The starting design was a nanobody (VHH) directed at a GIY-YIG domain-containing protein from an Acidobacteriota bacterium.

Target sequence: MLNSTSETNETRLWTVYLIECQDGTYYCGVCLLERLELRIAEHNSGKGARYTSARYPVKLITSTKGLNKQQAYRLEYRVKKMRRDKKIACLKNYRT

Starting binder: QVQLVESGGRLVQTGGSLRLSCAASGDTISRYTMGWFRQAPGKEREFVAAIVRSNGRIYYADSVAGRFTISRDNAKNTVALQMNSLKPEDTAIYYCAAMGLTSPTTFEEYWGQGTQVTVSS

Modelled complex:
Amino acid sequence: MLNSTSETNETRLWTVYLIECQDGTYYCGVCLLERLELRIAEHNSGKGARYTSARYPVKLITSTKGLNKQQAYRLEYRVKKMRRDKKIACLKNYRT
Amino acid sequence: QVQLVESGGRLVQTGGSLRLSCAASGDTISRYTMGWFRQAPGKEREFVAAIVRSNGRIYYADSVAGRFTISRDNAKNTVALQMNSLKPEDTAIYYCAAMGLTSPTTFEEYWGQGTQVTVSS
């Protein structure tokens, strides 16, 4: 991407998503909004990420609306550090 | 609700070509990210190729890039996979998939029954 991630709302192409793994744990990821459907299917094939490769199938719990890149990566960082019971509410209620 | 039926799988020799087709009914494929996955005996199902719903962008697995081509025909409501330079490692059941988000919490996957591709050495 040629545009800086510090540029504003015109680059709202990203989503932060939360999936529940086979073992009941959560995985939080970030991807382009256009790719979310394929991304979930990749997780379900065992080829999505190192964490989910041994923990599929997965189930989508929630995802955000389009965010700019900086917002999305900051949110993912916060969610990864949260306790399990706070992750869903954080993402469902996130607004920009 | 979309129903998917794959066809075209058969036995071919190494180096050969084969075209798979996926016919969709019950809904239009333009509402879904459409893809092909495959599963070899004793292995996990793996991604092969996809066309993204929103912008038509195409993704391929590294193992098939340059050899396989995915295409769609919205008028016929079909998706195809042209497979060239086939290898024994491509032997698998090939599945067509329709993938869609109807909400931030609802992901739908629809799968066909699969079509067997066997590549002999």

Residues are numbered sequentially along each chain, not by an antibody scheme. All structures and outcomes here are model predictions, not experimental results.

The binder lay along a target helix. Its CDR2 residues R53, N55 and R57 engaged the acidic target residues E34 and E37, while framework F37 and F47 covered target A41 and L38. CDR3 reached across to the target strand running from L60 to S63. This design was the first parent sequence, and each variant was compared with the parent of the moment.

The variant P104L/T105S had a large negative predicted effect. In the parent's CDR3, P104 had made backbone hydrogen bonds with target S63, and T105 had rested on target I61 and T62. The variant could not be placed reliably, so its contacts offered no explanation.

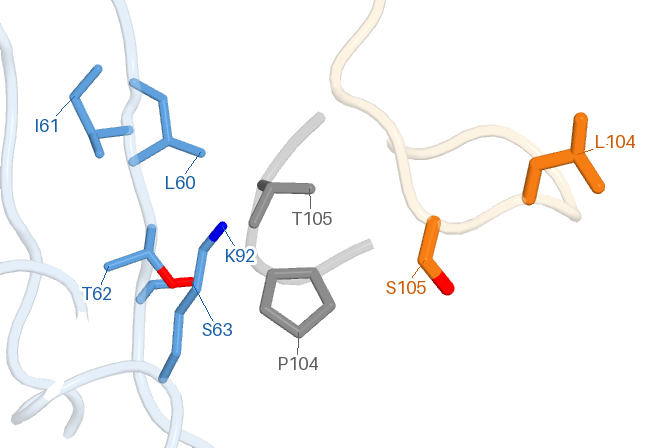
P104L/T105S laid onto the parent's pose near target I61, T62 and S63, with old side chains gray, new ones orange and target residues blue. Throughout, dashed lines are the polar contacts of just the one model drawn; a bond that most other predictions lack is treated as absent in the text.

L101V/P104S was predicted to destabilize the complex greatly. Binder L101, also in CDR3, had lain against target L36 and E37. With no dependable binding pose, the effects of shortening it and replacing the proline could not be separated.

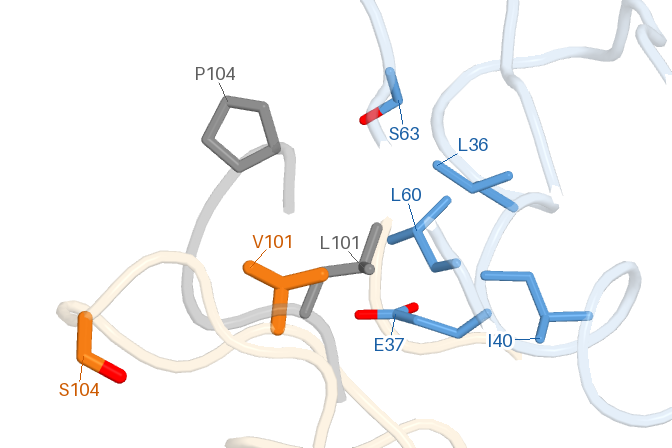
L101V/P104S laid onto the parent's pose near target L36, E37 and S63.

For G100R/P104L, the predicted effect was positive. Binder R100 only grazed target E37, as the glycine had. L104 kept the backbone hydrogen bonds to target S63 and added contact with target R95, whose long aliphatic stem can suit a leucine. That contact may have helped, although neither swap was tested alone. This variant became the parent sequence.

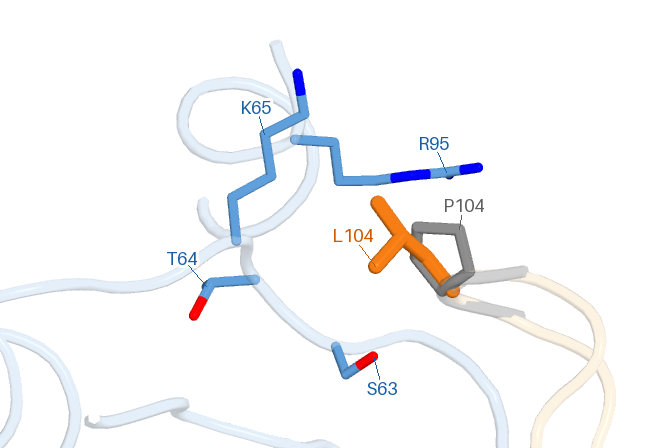
P104L beside target S63, T64, K65 and R95.

Y59N/T106I was predicted to destabilize the complex. In CDR2, Y59 had hydrogen-bonded to target E34 and covered R35 and L38, whereas the shorter asparagine scarcely reached the latter pair. Binder position 106 lost its marginal contact with target L60. Removing the tyrosine ring seemed the likelier cost.

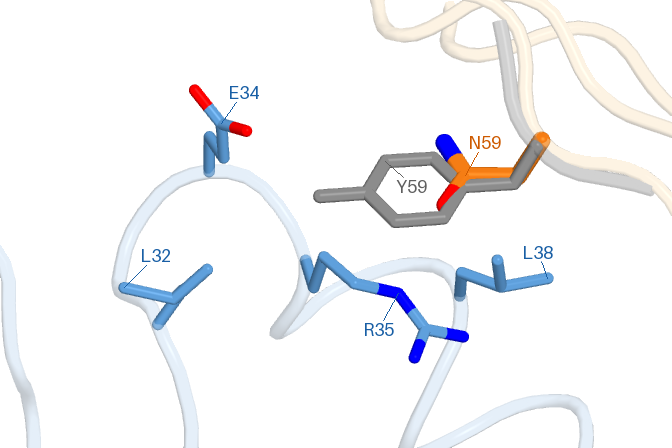
Y59N beside target E34, R35 and L38.

The swaps V52I/L101V/E109A were predicted to stabilize the complex. In CDR2, I52 kept contact with target E34 and extended to L38. Binder V101 retained the contacts of the leucine and also met target L60, while A109 gave up a hydrogen bond to target N44. Better nonpolar fit may have outweighed that loss, and all three swaps were carried forward.

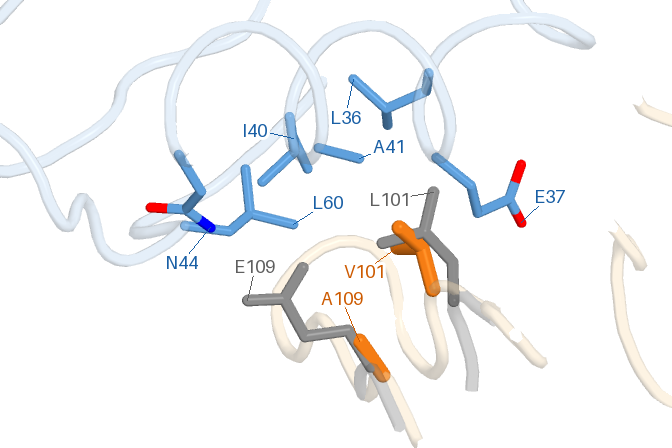
L101V/E109A near target L36, E37, N44 and L60.

With Y59I/F107L, the predicted effect was strongly negative. Binder Y59 had been hydrogen-bonding to target R12 and E34, but isoleucine, which has no hydroxyl, touched only R35. In CDR3, L107 still met target E37 and I40 but lost A41 and L60. Both aromatic rings apparently covered surface that the smaller side chains could not.

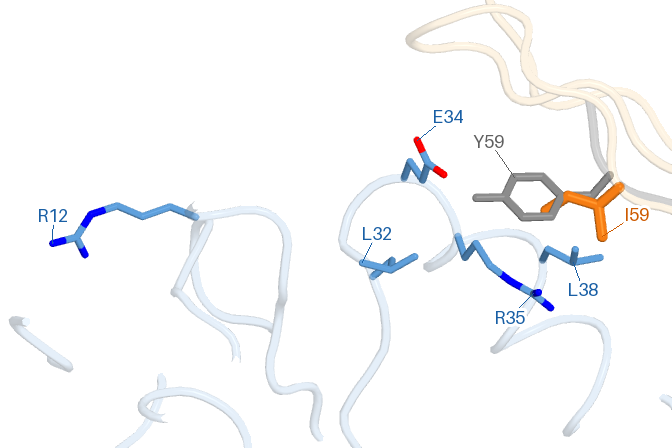
Y59I beside target R12, E34, R35 and L38.

I52R/L104Y was predicted to destabilize the complex by a wide margin. Binder R52 gained a salt bridge to target E37 and a hydrogen bond to the backbone of E34, but left L38. Binder Y104 spread over target S63, T64, K65 and R95. These added contacts did not explain the result, though burying a charge in place of isoleucine may have been costly.

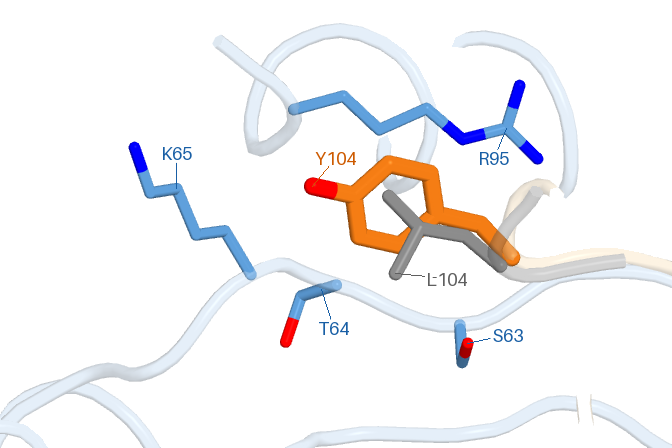
L104Y beside target S63, T64, K65 and R95.

A50P/S103N had a positive predicted effect. In CDR2, P50 sat against target L38 just as alanine had, and in CDR3, N103 only brushed target R95, like the serine before it. Framework F47 gained contact with target E42. Proline may have stiffened the backbone usefully, but the contacts revealed little. Both swaps joined the parent sequence.

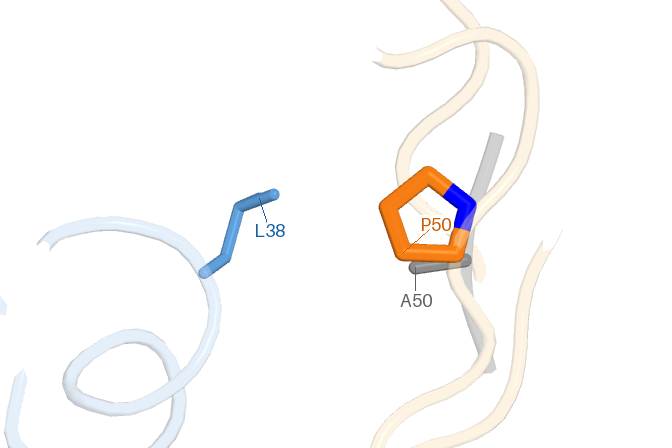
A50P beside target L38.

The predicted effect of Y59H/T105I was negative. Binder H59 hydrogen-bonded to target E34 and R35 but lost the tyrosine's contacts with R12 and L38. Binder I105 stayed against target T62. The smaller ring at position 59 seemed to replace only part of what tyrosine supplied.

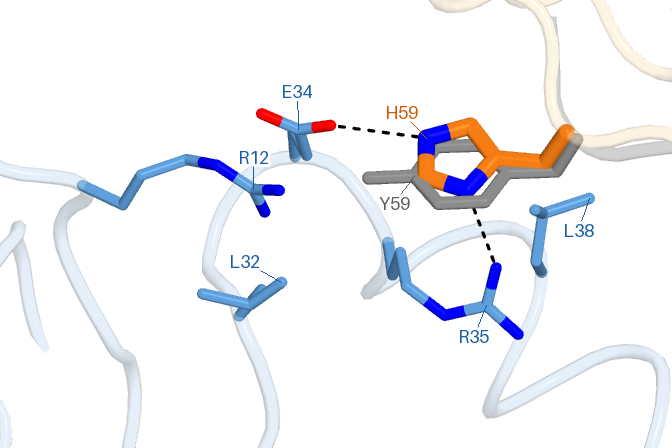
Y59H beside target R12, E34, R35 and L38.

I52E/T106A was predicted to destabilize the complex severely. Binder E52 formed a salt bridge with target R12 but also put a negative charge next to target E34, a probable source of repulsion. Binder A106 remained peripheral, while the framework lost contacts with target A41, S45 and K47.

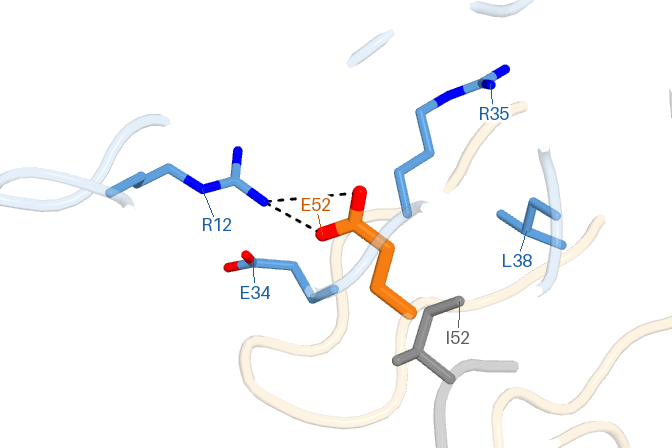
I52E beside target R12, E34, R35 and L38.

For R57H/M99F/T106M, the model gave a large negative effect. Binder R57 had formed salt bridges with target E10 and E34, whereas the shorter, mostly neutral histidine made just a hydrogen bond to E34. In CDR3, F99 added contact with target A41, and M106 found no lasting partner. The framework again lost its contacts with target A41, S45 and K47, so the missing charge was only one possible cause.

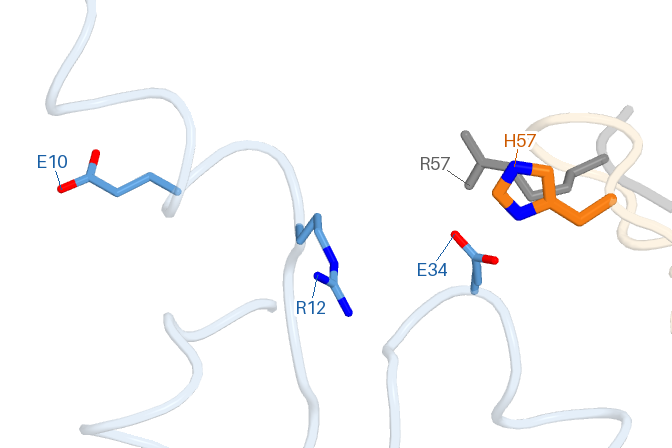
R57H beside target E10, R12 and E34.

P50A/L104S/T105S was predicted to destabilize the complex. Binder A50 still met target L38, but S104 no longer held the target at all, losing even the backbone hydrogen bonds to S63. Binder S105 merely skimmed the strand. Side-chain bulk here may help hold the CDR3 backbone in place.

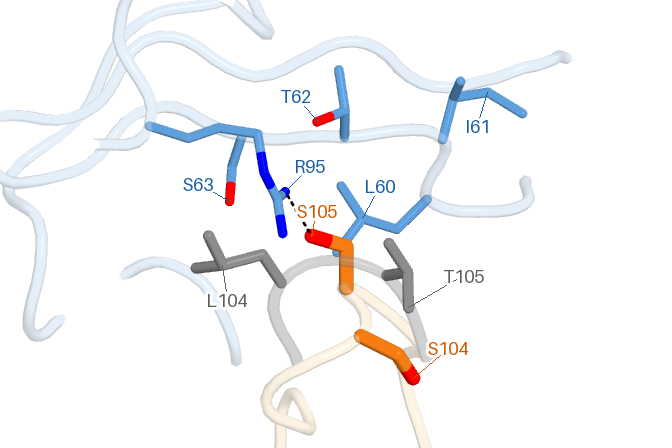
P50A/L104S/T105S at positions 104 and 105, with the parent laid onto the new pose near target T62, S63 and R95.

The predicted effect of P50I/R100S/T106L was strongly negative, and no reliable pose emerged. Of the residues replaced, only binder P50 had been firmly in contact, at target L38. Isoleucine might have crowded that spot, but this remained conjecture.

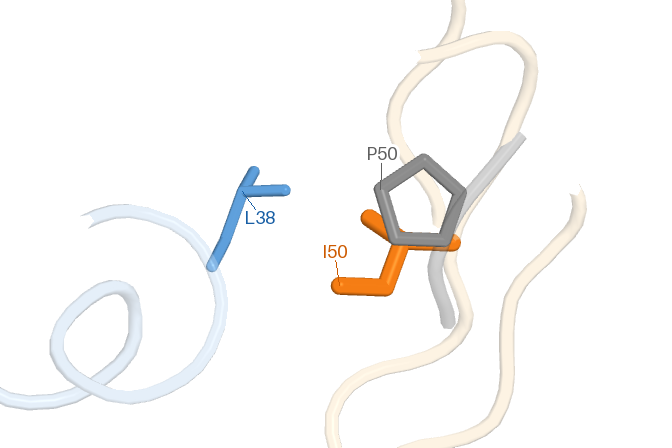
P50I laid onto the parent's pose beside target L38.

T33K/T105F/T106F was predicted to destabilize the complex markedly. It enlarged binder T33, in CDR1 near target E37, and set bulky rings where the CDR3 threonines had faced target T62 and L60. The model found no convincing placement, leaving the cause open.

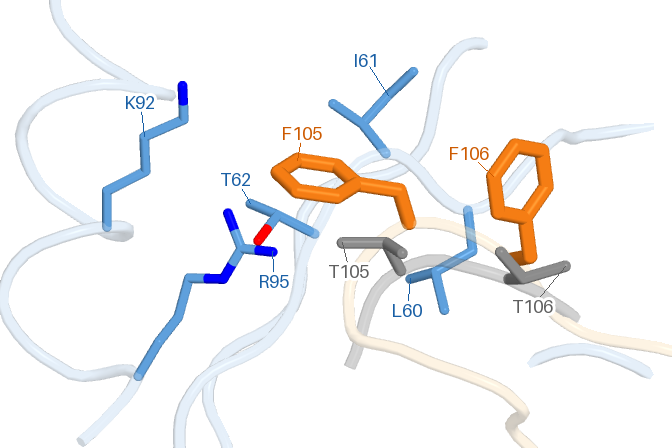
T105F/T106F laid onto the parent's pose near target L60, I61 and T62.

L104Q/F107D had a large negative predicted effect and also lacked a trustworthy pose. Binder L104 had rested on target T64 and R95, and F107 on target E37, I40 and L60. An aspartate would be poorly suited to that largely nonpolar pocket with its neighboring glutamate.

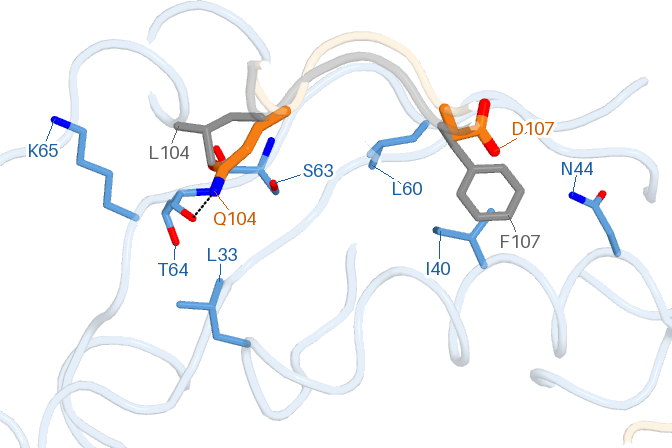
L104Q/F107D near target I40, L60, S63 and T64.

With V101L/T105S, the complex was predicted to be greatly destabilized. Binder L101 met the same target residues as valine, but S105 lost the threonine's contact with target T62, and several framework contacts disappeared. Every variant carrying T105S had fared worse than its parent, suggesting that the threonine methyl mattered, although that swap was never isolated.

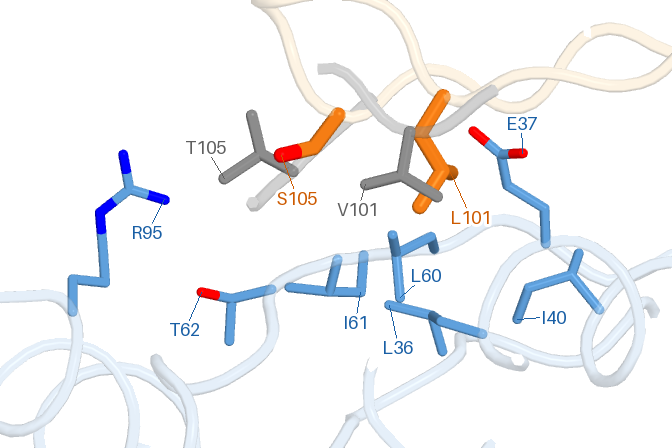
V101L/T105S near target L36, E37, L60 and T62.

R57K/V101I/T106I had a negative predicted effect. Binder K57 kept the salt bridge to target E34 but not to E10. Binder I101 added contact with target I40, and I106 made no steady contact. Arginine's broader charged group was perhaps better able to span both glutamates.

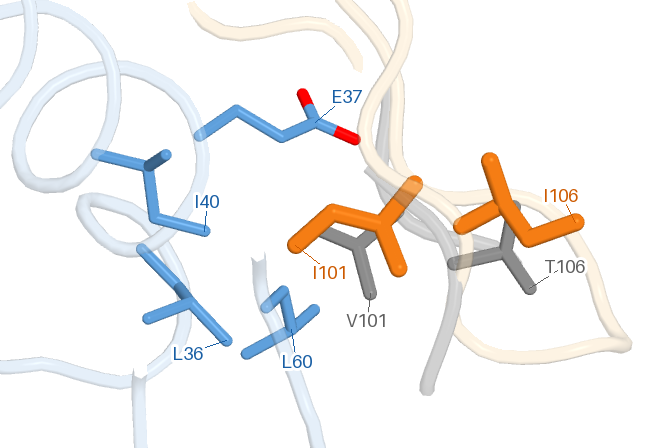
V101I/T106I near target L36, E37, I40 and L60.

The best design was therefore the parent sequence carrying A50P/V52I/G100R/L101V/S103N/P104L/E109A. Its predicted binding was far better than that of the starting design, and its interface was modelled with confidence.

Final binder: QVQLVESGGRLVQTGGSLRLSCAASGDTISRYTMGWFRQAPGKEREFVAPIIRSNGRIYYADSVAGRFTISRDNAKNTVALQMNSLKPEDTAIYYCAAMRVTNLTTFEAYWGQGTQVTVSS

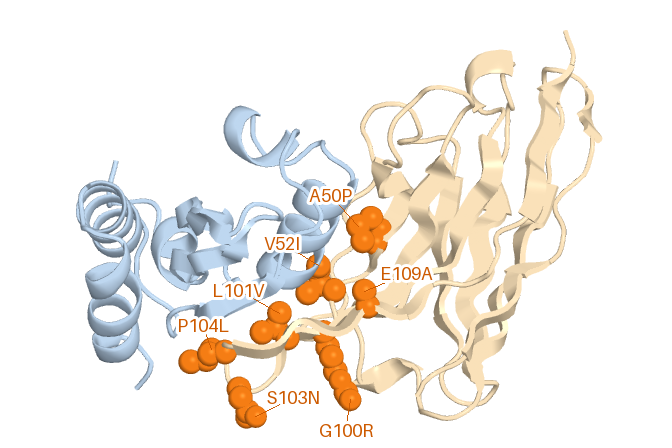
The final complex, with the target pale blue, the binder pale orange and side chains that differ from the start as orange spheres.

The predictions favor a binder that meets the target's acidic patch with charged and polar groups: R53 for target E37, N55 for E34, and R57 for E10 and E34. They favor tyrosine at binder position 59, which combines hydrogen bonds to target R12 and E34 with a ring over R35 and L38. Nearby, they favor compact nonpolar residues, P50 and I52, and the framework supplies F37, F47 and E46 for target A41, L38 and K47, respectively.

In CDR3, the predictions favor V101 and the aromatic F107 against the surface formed by target L36, E37, I40 and L60, with T105 on target T62 and L104 holding its backbone against target S63. Changes to avoid include either charge at binder position 52, smaller residues at 59 or 107, loss of arginine at 57, and serine at 104 or 105. Because the swaps always came in groups, these preferences are inferences from the combinations tried.